The binder, an antibody Fv, covered a surface made of helices and a pair of strands joined by a loop, on a PadR-family DNA-binding transcriptional regulator from Bacteroidota (possibly a single domain of it). Structures and effects on binding were all computed, so they are plausible estimates rather than measurements.

Target sequence: MSSSKLLKGSLATIVLRLLEENDRMYGYEITQKVKELTAGEFKITEGALYPTLHKLEAEGLLTTETQPVDGRVRKYYSLTKEGNAAARSKVTELEEFIISLQKVLNPKLGLG

Starting design: VH: EVQLQQSGTVLARPGASVKMSCEASGYTYPDPQIHWVKQRPGQGLEWIGAIVPEEGITSYIQKFKGKAKLTAVTSTTSVYMELSSLTNEDSAVYYCTLYNDDLGDEYWGQGTLVTVSA VL: EIVLTQSPVTLSVTPGDSVSLSCRASRDVGDMLHWFQQTSHESPRLLIKYADELASGIPSRFSGSGSGTDFTLSINSVETEDFGMYFCQQDGFSPVTFGGGTKLEIK

Folding the sequences together gives this model.
């Protein structure tokens, strides 16, 4: 459960990373991909995902395309050029944060 | 609070057309979808199609292409479904739903009863 | 077309009982399976989305499980307002299809 709270703080970065690796996705595909990559340990709820998607779109980092699909309509998300750049930057920021946390949690490594 | 109001009961003869309405209110997001579902007594629920009123995008399952026509009033979630060339098989309750694509939530109208009889 | 087979057709219980309703798909639909409730004289409402996610505003006595072809809706401690029809729906394959329903009735 504490892992899920930590993931909330990183959700935008996770979304940008997944869309960098895939041409386009709709919201449910994003939740399933996270579940798959973490072997079910982390589950993003739709209540957390969709506000994040709208924020990223409003910031110009995502674009959307709405398509009819045999009686249904689906909204796909993909990265803009600005979104691709933001994905690399935010992943770097997160990696640096994780390294800093490791130093706090493993002080024996910091003595060397 | 989200509410959907559908138009009242329709009595029609075979071969005629009917047009029914669905008006959504109380929602707070900008681009909802309206779905349509048919329920015949004793035969359960059957999907018809969808419209995004703001974009005018429609989609139908194959069975209802040419039978149903979805239209919308610009800048509202007031939509219409027209059923053409009515037969006894079209006698049913027709529901509209308001679908929030971003949250996956769905709210149903009260239904419109259509009765087709000679 | 994906056929959804619901069982039992009718289930008679006393308030306070816990129950499970089954939906079996003719093909693997992953978790693209949703549950709806239709009480007397009312329109359906969404209970469970994507096999196991509780819809907004639905009491926690409802839960869903399963994936692939076998799905279960569970109601823990049935209340008087829970009696009515329960339908499953798949939207993993076109066209979107519904099961025939299970009637939950008071014993």
């Amino acid at each position: 459960m504490s892992s899920s709270k930590l993931l909330k703080g990183s959700l935008a970065t996770i979304v940008l990373r997944l869309l960098e690796e895939n041409d386009r996705m709709y919201g449910y595909e994003i939740t399933q991909k996270v579940k798959e990559l973490t072997a079910g340990e982390f589950k993003i709820t739709e209540g957390a995902l969709y506000p994040t998607l709208h924020k990223l779109e409003a910031e110009g980092l995502l674009t959307t395309e709405t398509q009819p699909v045999d009686g249904r309509v689906r909204k796909y998300y993909s990265l803009t050029k600005e979104g691709n750049a933001a994905a690399r930057s935010k992943v770097t920021e997160l990696e640096e944060f994780i390294i800093s946390l490791q130093k706090v949690l493993n002080p024996k490594l910091g003595l060397g | 609070e989200v509410q959907l109001q559908q138009s009242g009961t329709v009595l029609a003869r075979p071969g005629a057309s009917v047009k029914m309405s669905c008006e959504a209110s109380g929602y707070t997001y900008p681009d909802p979808q309206i779905h349509w579902v048919k329920q015949r007594p004793g035969q359960g629920l059957e999907w018809i199609g969808a419209i995004v009123p703001e974009e005018g995008i429609t989609s139908y399952i194959q069975k209802f292409k040419g039978k149903a026509k979805l239209t919308a009033v610009t800048s509202t979630t007031s939509v219409y479904m027209e059923l053409s060339s009515l037969t006894n098989e079209d006698s049913a309750v027709y529901y509209c739903t308001l679908y929030n694509d971003d949250l996956g939530d769905e709210y149903w109208g009260q239904g419109t009863l259509v009765t087709v009889s000679a | 077309e994906i056929v959804l087979t619901q069982s039992p057709v009718t289930l008679s219980v006393t308030p306070g009982d816990s129950v499970s309703l089954s939906c079996r798909a003719s093909r693997d639909v992953g978790d693209m399976l949703h549950w709806f409730q239709q009480t007397s004289h009312e329109s359906p409402r969404l209970l469970i989305k994507y096999a196991d996610e509780l819809a907004s505003g639905i009491p926690s006595r409802f839960s869903g499980s399963g994936s692939g072809t076998d799905f279960t809706l569970s109601i823990n401690s049935v209340e008087t307002e829970d009696f009515g029809m329960y339908f499953c729906q798949q939207d993993g394959f076109s066209p979107v299809t519904f099961g025939g329903g299970t009637k939950l009735e008071i014993k």

Binder residues are labelled VH or VL and numbered sequentially along each chain; unlabelled residues belong to the target. At the outset, VH lay against Pro68, Gly71 and Val73 and reached Tyr50, Lys75 and Tyr77, while VL met Tyr28, Glu46 and Arg72. Each variant was built on, and compared with, the best design so far, termed the reference.

VL p.Met32Asp + p.Glu53Asp left the modelled interaction essentially unchanged. In CDR-L1, VL Asp32 lay against Tyr28 as the methionine had. In CDR-L2, VL Asp53 touched Thr45, whereas the glutamate had lacked a stable partner. The starting design remained the reference.

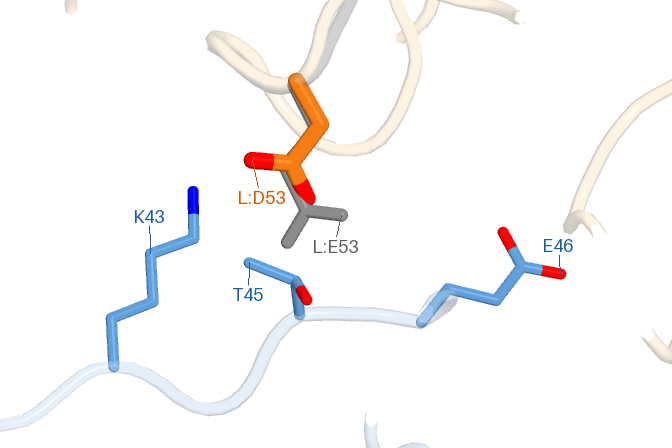
VL p.Glu53Asp near Lys43, Thr45 and Glu46, with the old binder superposed on the new pose; close-ups show old side chains in gray, new ones in orange and target residues in blue. Only one of the repeated predictions is pictured each time, with dashes for its possible hydrogen bonds; some don't hold up in repeat predictions, and the text doesn't count them.

With VH p.Gln33Lys + p.Ile57Leu, the modelled interaction became weaker. VH Gln33 (CDR-H1) had hydrogen-bonded to the Val73 backbone, and VH Ile57 (CDR-H2) had rested on Thr66, Pro68 and Val73. The variant could not be placed reliably, so neither the added charge nor the altered branching could be singled out.

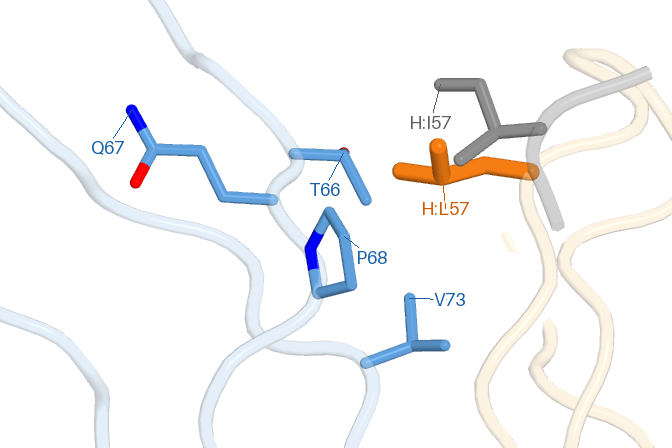
VH p.Ile57Leu with Thr66, Gln67, Pro68 and Val73.

VH p.Ser59Glu weakened the modelled interaction. This CDR-H2 serine had fitted against Pro68 and Gly71, hydrogen-bonding to the backbone of Gly71 and Arg72. No dependable pose emerged with glutamate, which was perhaps too long for the space and unwelcome near the acidic Asp70.

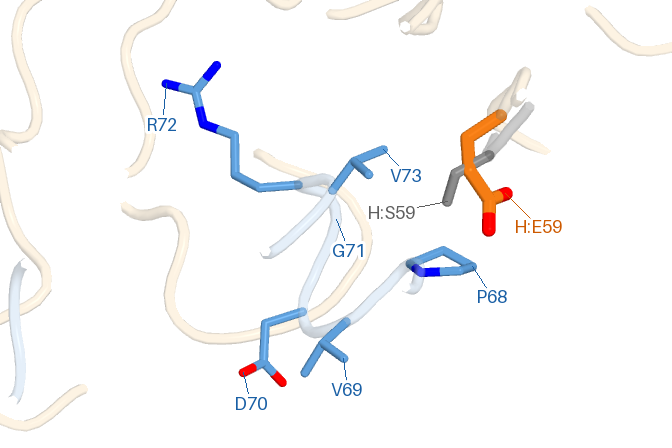
VH p.Ser59Glu beside the target segment from Pro68 to Val73.

VH p.Ile57Asn + p.Thr58Gly + VL p.Lys49Arg also gave a weaker modelled interaction. In CDR-H2, VH Thr58 had only grazed Pro68, and framework residue VL Lys49 had made no consistent contact. Losing the hydrophobic cover that VH Ile57 gave Thr66, Pro68 and Val73 was a plausible cause, but the pose was uncertain and the mutations were not separated.

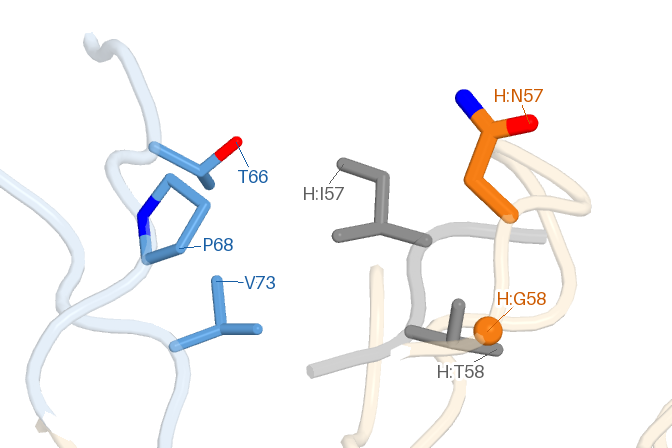
VH p.Ile57Asn + p.Thr58Gly with Thr66, Pro68 and Val73.

After VL p.Val96Ser, the modelled interaction was about as strong as before. The CDR-L3 valine had leaned on Arg72, which the smaller serine scarcely reached. New contacts of VH Ala50 with Arg72 and VH Ile61 with Gly71 may have compensated. The mutation was not retained.

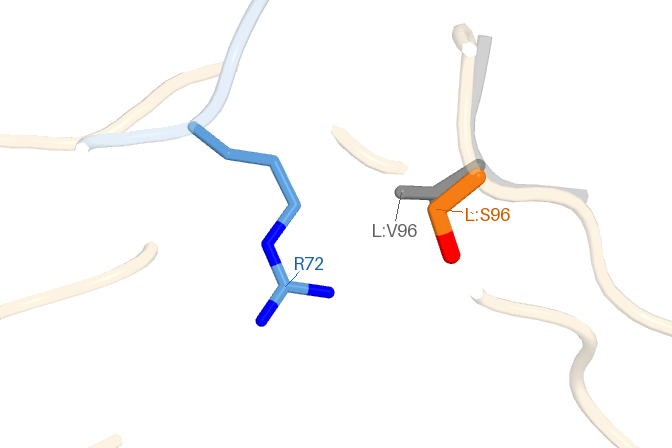
VL p.Val96Ser at Arg72, with the old binder superposed on the new pose.

VL p.Asp31Glu made no appreciable difference to the modelled interaction. Either acid at this CDR-L1 position hydrogen-bonded to Tyr28, suggesting room for an extra methylene group. VH Ala50 again met Arg72, and the reference stayed as it was.

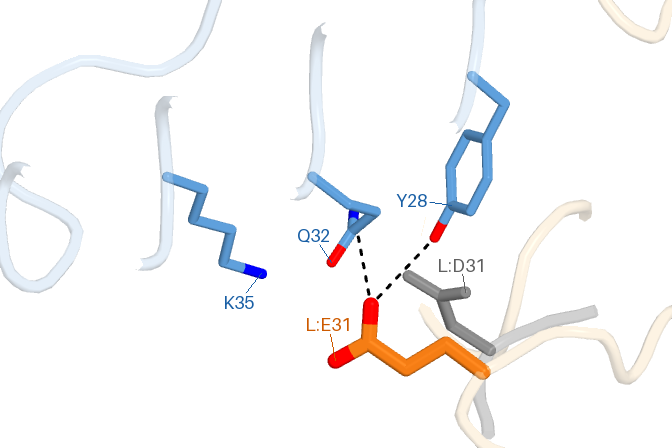
VL p.Asp31Glu with Tyr28, Gln32 and Lys35.

VH p.Val52Ile yielded a weaker modelled interaction. The valine, in CDR-H2, had sat against Val73, and the isoleucine variant had no trustworthy pose. That one added carbon mattered suggested a tight fit against this strand.

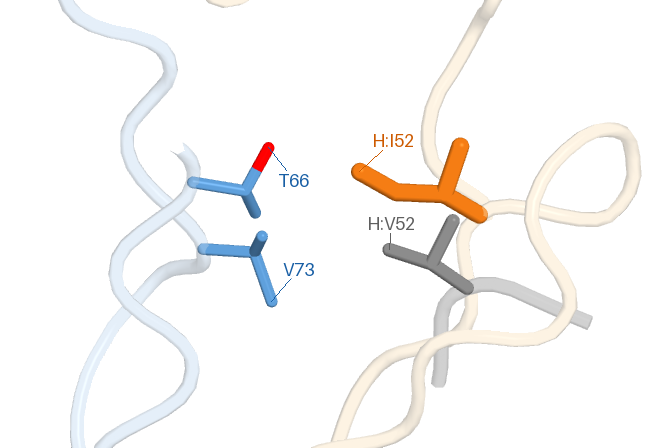
VH p.Val52Ile with Thr66 and Val73.

With VL p.Glu53Arg, the modelled interaction became much stronger. Where the CDR-L2 glutamate had found no lasting partner, arginine lay on Thr45 and formed a salt bridge with Glu46. Presenting a base instead of an acid to Glu46 apparently outweighed the nearby positive charge of Lys43. Elsewhere, VH Asp102 gained a salt bridge with Lys75 and packing against Tyr77, and VL Asp31 gained a backbone hydrogen bond with Tyr28. This variant became the reference.

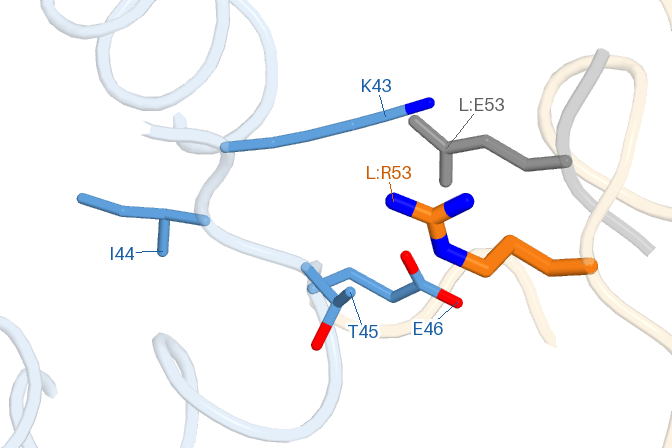
VL p.Glu53Arg with Lys43, Ile44, Thr45 and Glu46.

VL p.Met32Glu made the modelled interaction weaker. The CDR-L1 glutamate still lay against Tyr28, and VH Ala50 met Arg72, but Arg74 lost its packing with VH Asp101 and its hydrogen bond to the backbone of VL Asp91. In these already acidic surroundings, another carboxylate may have unsettled the arginine.

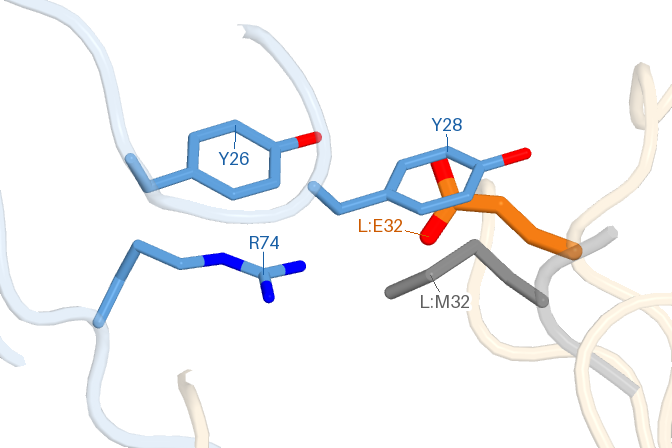
VL p.Met32Glu with Tyr26, Tyr28 and Arg74.

For VL p.Phe93Trp + p.Pro95Leu, the modelled interaction was weaker. Both CDR-L3 positions were peripheral: the faint contact of VL Phe93 with Arg72 disappeared, and VL Leu95 brushed Asp70 as proline had. Farther away, the salt bridges from VH Asp102 to Lys75 and from VL Lys49 to Glu46 were lost, as was the backbone hydrogen bond of VL Asp31 with Tyr28. A reshaped loop might have shifted the whole binder.

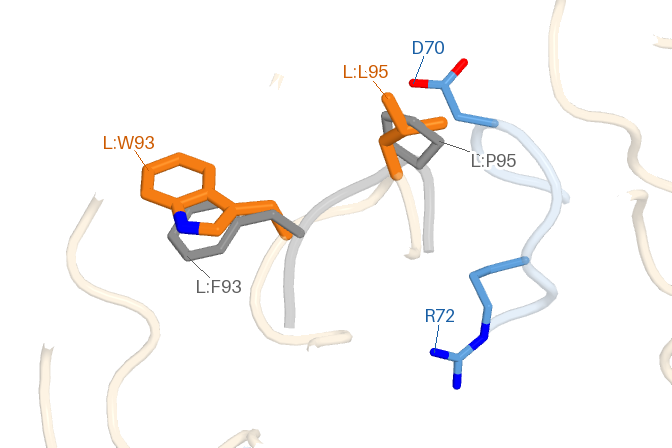
VL p.Phe93Trp + p.Pro95Leu with Asp70 and Arg72.

VL p.Gly30Asn + p.Ser94Gly strengthened the modelled interaction. VL Asn30 (CDR-L1) only skimmed Tyr28, like the glycine before it. In the reference, VL Ser94 (CDR-L3) had touched Asp70 and hydrogen-bonded to Arg72 and the Val69 backbone, whereas glycine kept just a marginal contact with Asp70. VH Ser59 also lost a hydrogen bond to the Asp70 backbone. The contacts did not explain the gain, and both mutations entered the reference together.

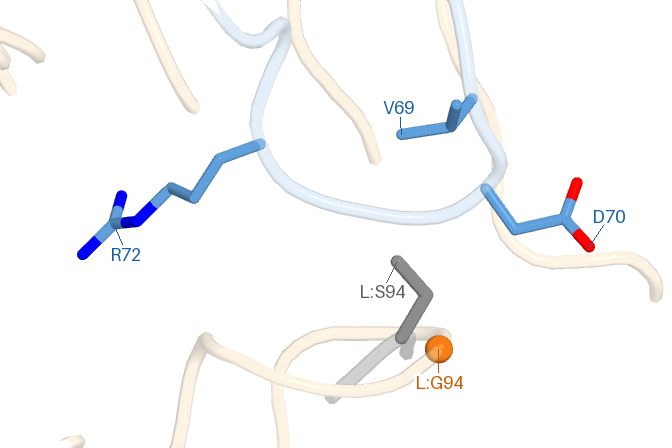
VL p.Ser94Gly with Val69, Asp70 and Arg72.

VH p.Ser59Ala + p.Asp101Asn + VL p.Gly92Glu produced a much weaker modelled interaction. VH Ala59 lacked the hydroxyl that had bonded to the Gly71 backbone. In CDR-H3, neutral VH Asn101 still lay on Arg74, but without the aspartate's salt bridge to it or hydrogen bond to the Lys75 backbone. VL Glu92 (CDR-L3) lost the glycine's slight contact with Arg74. Salt bridges from VH Asp102 to Lys75 and from VL Asp31 to Lys35 also vanished. New VL contacts with Tyr26, Tyr28 and Thr31 apparently could not offset these combined losses.

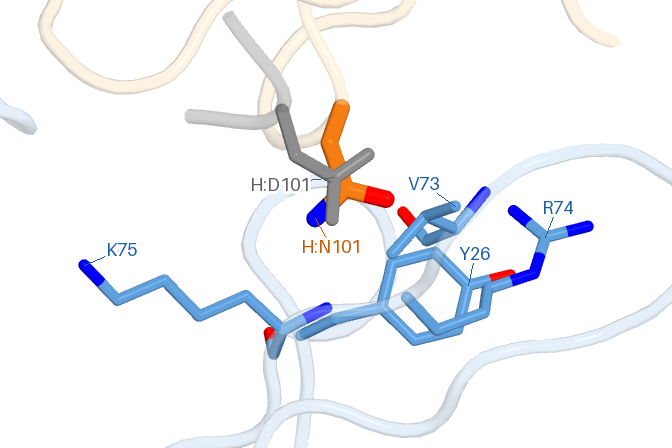
VH p.Asp101Asn with Tyr26, Val73, Arg74 and Lys75.

Under VH p.Asp101Pro, the modelled interaction became far weaker. Proline merely grazed Val73 and Lys75, replacing none of the aspartate's bonds to Arg74 and the Lys75 backbone. VL Val96 reached Gly71, but VL Lys49 and VL Tyr50 no longer packed against Glu46, and VL Asp31 lost its salt bridge with Lys35. Depriving Arg74 of its acidic partner probably contributed.

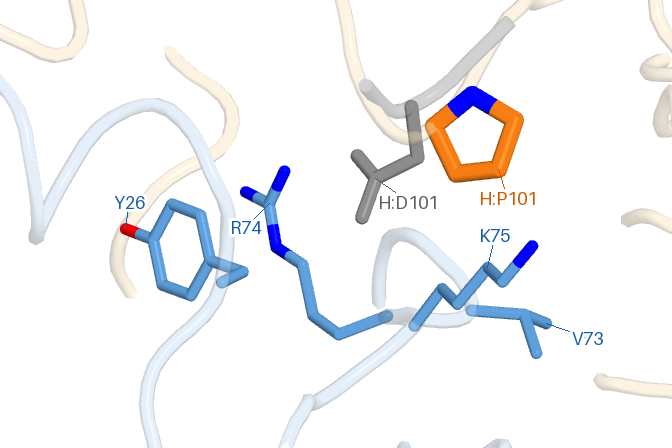
VH p.Asp101Pro with Tyr26, Val73, Arg74 and Lys75.

VH p.Gln33Lys + p.Asp102Glu + VL p.Gly92Gln weakened the modelled interaction. VH Lys33 kept the hydrogen bond to the Val73 backbone but not the packing, and VL Gln92 brushed Tyr28 and Arg72 instead of Arg74. In CDR-H3, the longer VH Glu102 stayed on Tyr50 but bonded to His54, abandoning Lys75 and Tyr77. Neighbouring VH Asp101 lost its hold on Arg74 and Lys75, while VL Asp31 gained a hydrogen bond to Tyr28. Displacement of CDR-H3 seemed likely, though no single mutation could be held responsible.

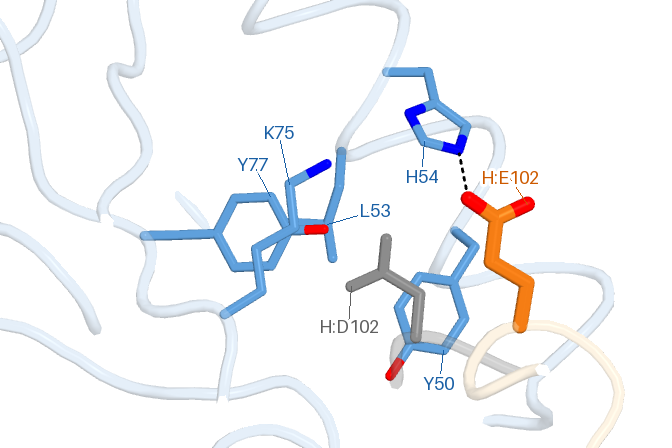
VH p.Asp102Glu with Tyr50, Leu53, His54, Lys75 and Tyr77.

With VH p.Asp101Pro + VL p.Asp31Gly + p.Met32Glu, the modelled interaction grew stronger. VH Pro101 rested on Lys75, and the salt bridge to Arg74 passed to VL Glu32, which also hydrogen-bonded to Tyr26 and lay against Tyr26 and Tyr28. VL Gly31 gave up the aspartate's salt bridge with Lys35 and most of its contact with Tyr28, but the VL Asn30 backbone now bonded to that tyrosine. VH Tyr29 engaged Tyr50 and Lys75, while packing of VL Lys49 on Glu46 and VL Arg53 on Thr45 lapsed.

VH Pro101 and VL Glu32 had each been unfavourable alone, so they may have complemented each other, one vacating the place beside Arg74 and the other filling it. The contribution of VL Gly31 was not isolated. All three mutations were kept.

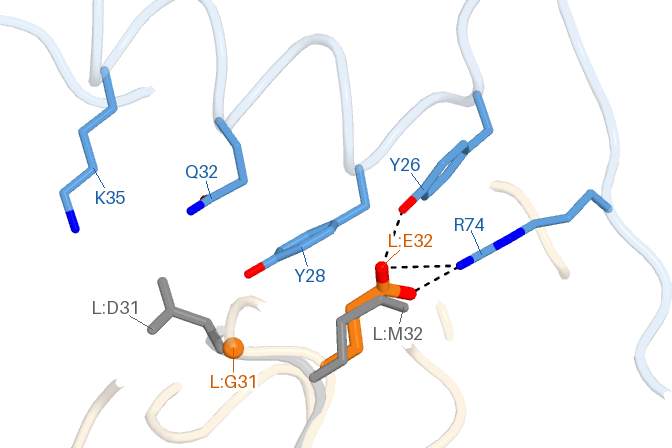
VL p.Asp31Gly + p.Met32Glu with Tyr26, Tyr28, Gln32, Lys35 and Arg74.

This variant was the best overall, with a confidently predicted interface and a modelled interaction much stronger than at the start. It carried VH p.Asp101Pro and VL p.Gly30Asn + p.Asp31Gly + p.Met32Glu + p.Glu53Arg + p.Ser94Gly.

Final design: VH: EVQLQQSGTVLARPGASVKMSCEASGYTYPDPQIHWVKQRPGQGLEWIGAIVPEEGITSYIQKFKGKAKLTAVTSTTSVYMELSSLTNEDSAVYYCTLYNPDLGDEYWGQGTLVTVSA VL: EIVLTQSPVTLSVTPGDSVSLSCRASRDVNGELHWFQQTSHESPRLLIKYADRLASGIPSRFSGSGSGTDFTLSINSVETEDFGMYFCQQDGFGPVTFGGGTKLEIK

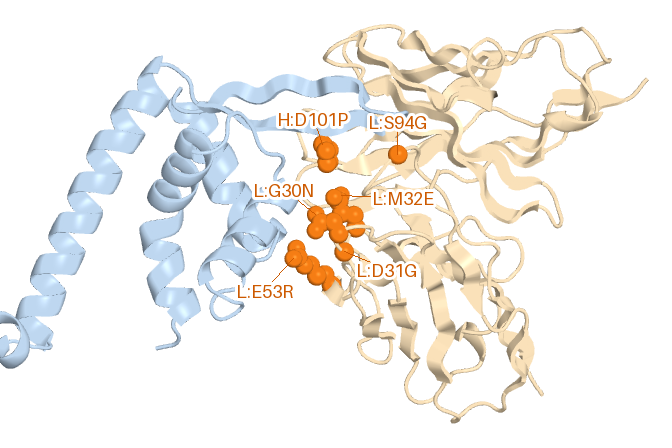
The final complex, with the target in pale blue, the binder in pale orange and side chains that differ from the start as orange spheres.

Overall, the predictions favoured matching the target's charges: a base at VL 53 for Glu46, aspartate at VH 102 for Lys75 and Tyr77, and an acid for Arg74 from either VH 101 or, in the best design, VL 32, where it also engaged Tyr26 and Tyr28. Along the strands and their connecting loop, they favoured keeping VH Gln33, VH Val52, VH Ile57 and VH Ser59 as close-fitting polar and aliphatic partners. In the best design, VL Gly92 and VL Gly94 bonded to Arg72 through their backbones, needing no side chain. The predictions argued against enlarging VH 52 or VH 59, adding bulk to CDR-L3, placing acids at both VH 101 and VL 32, and removing the acid that paired with Arg74 without supplying another.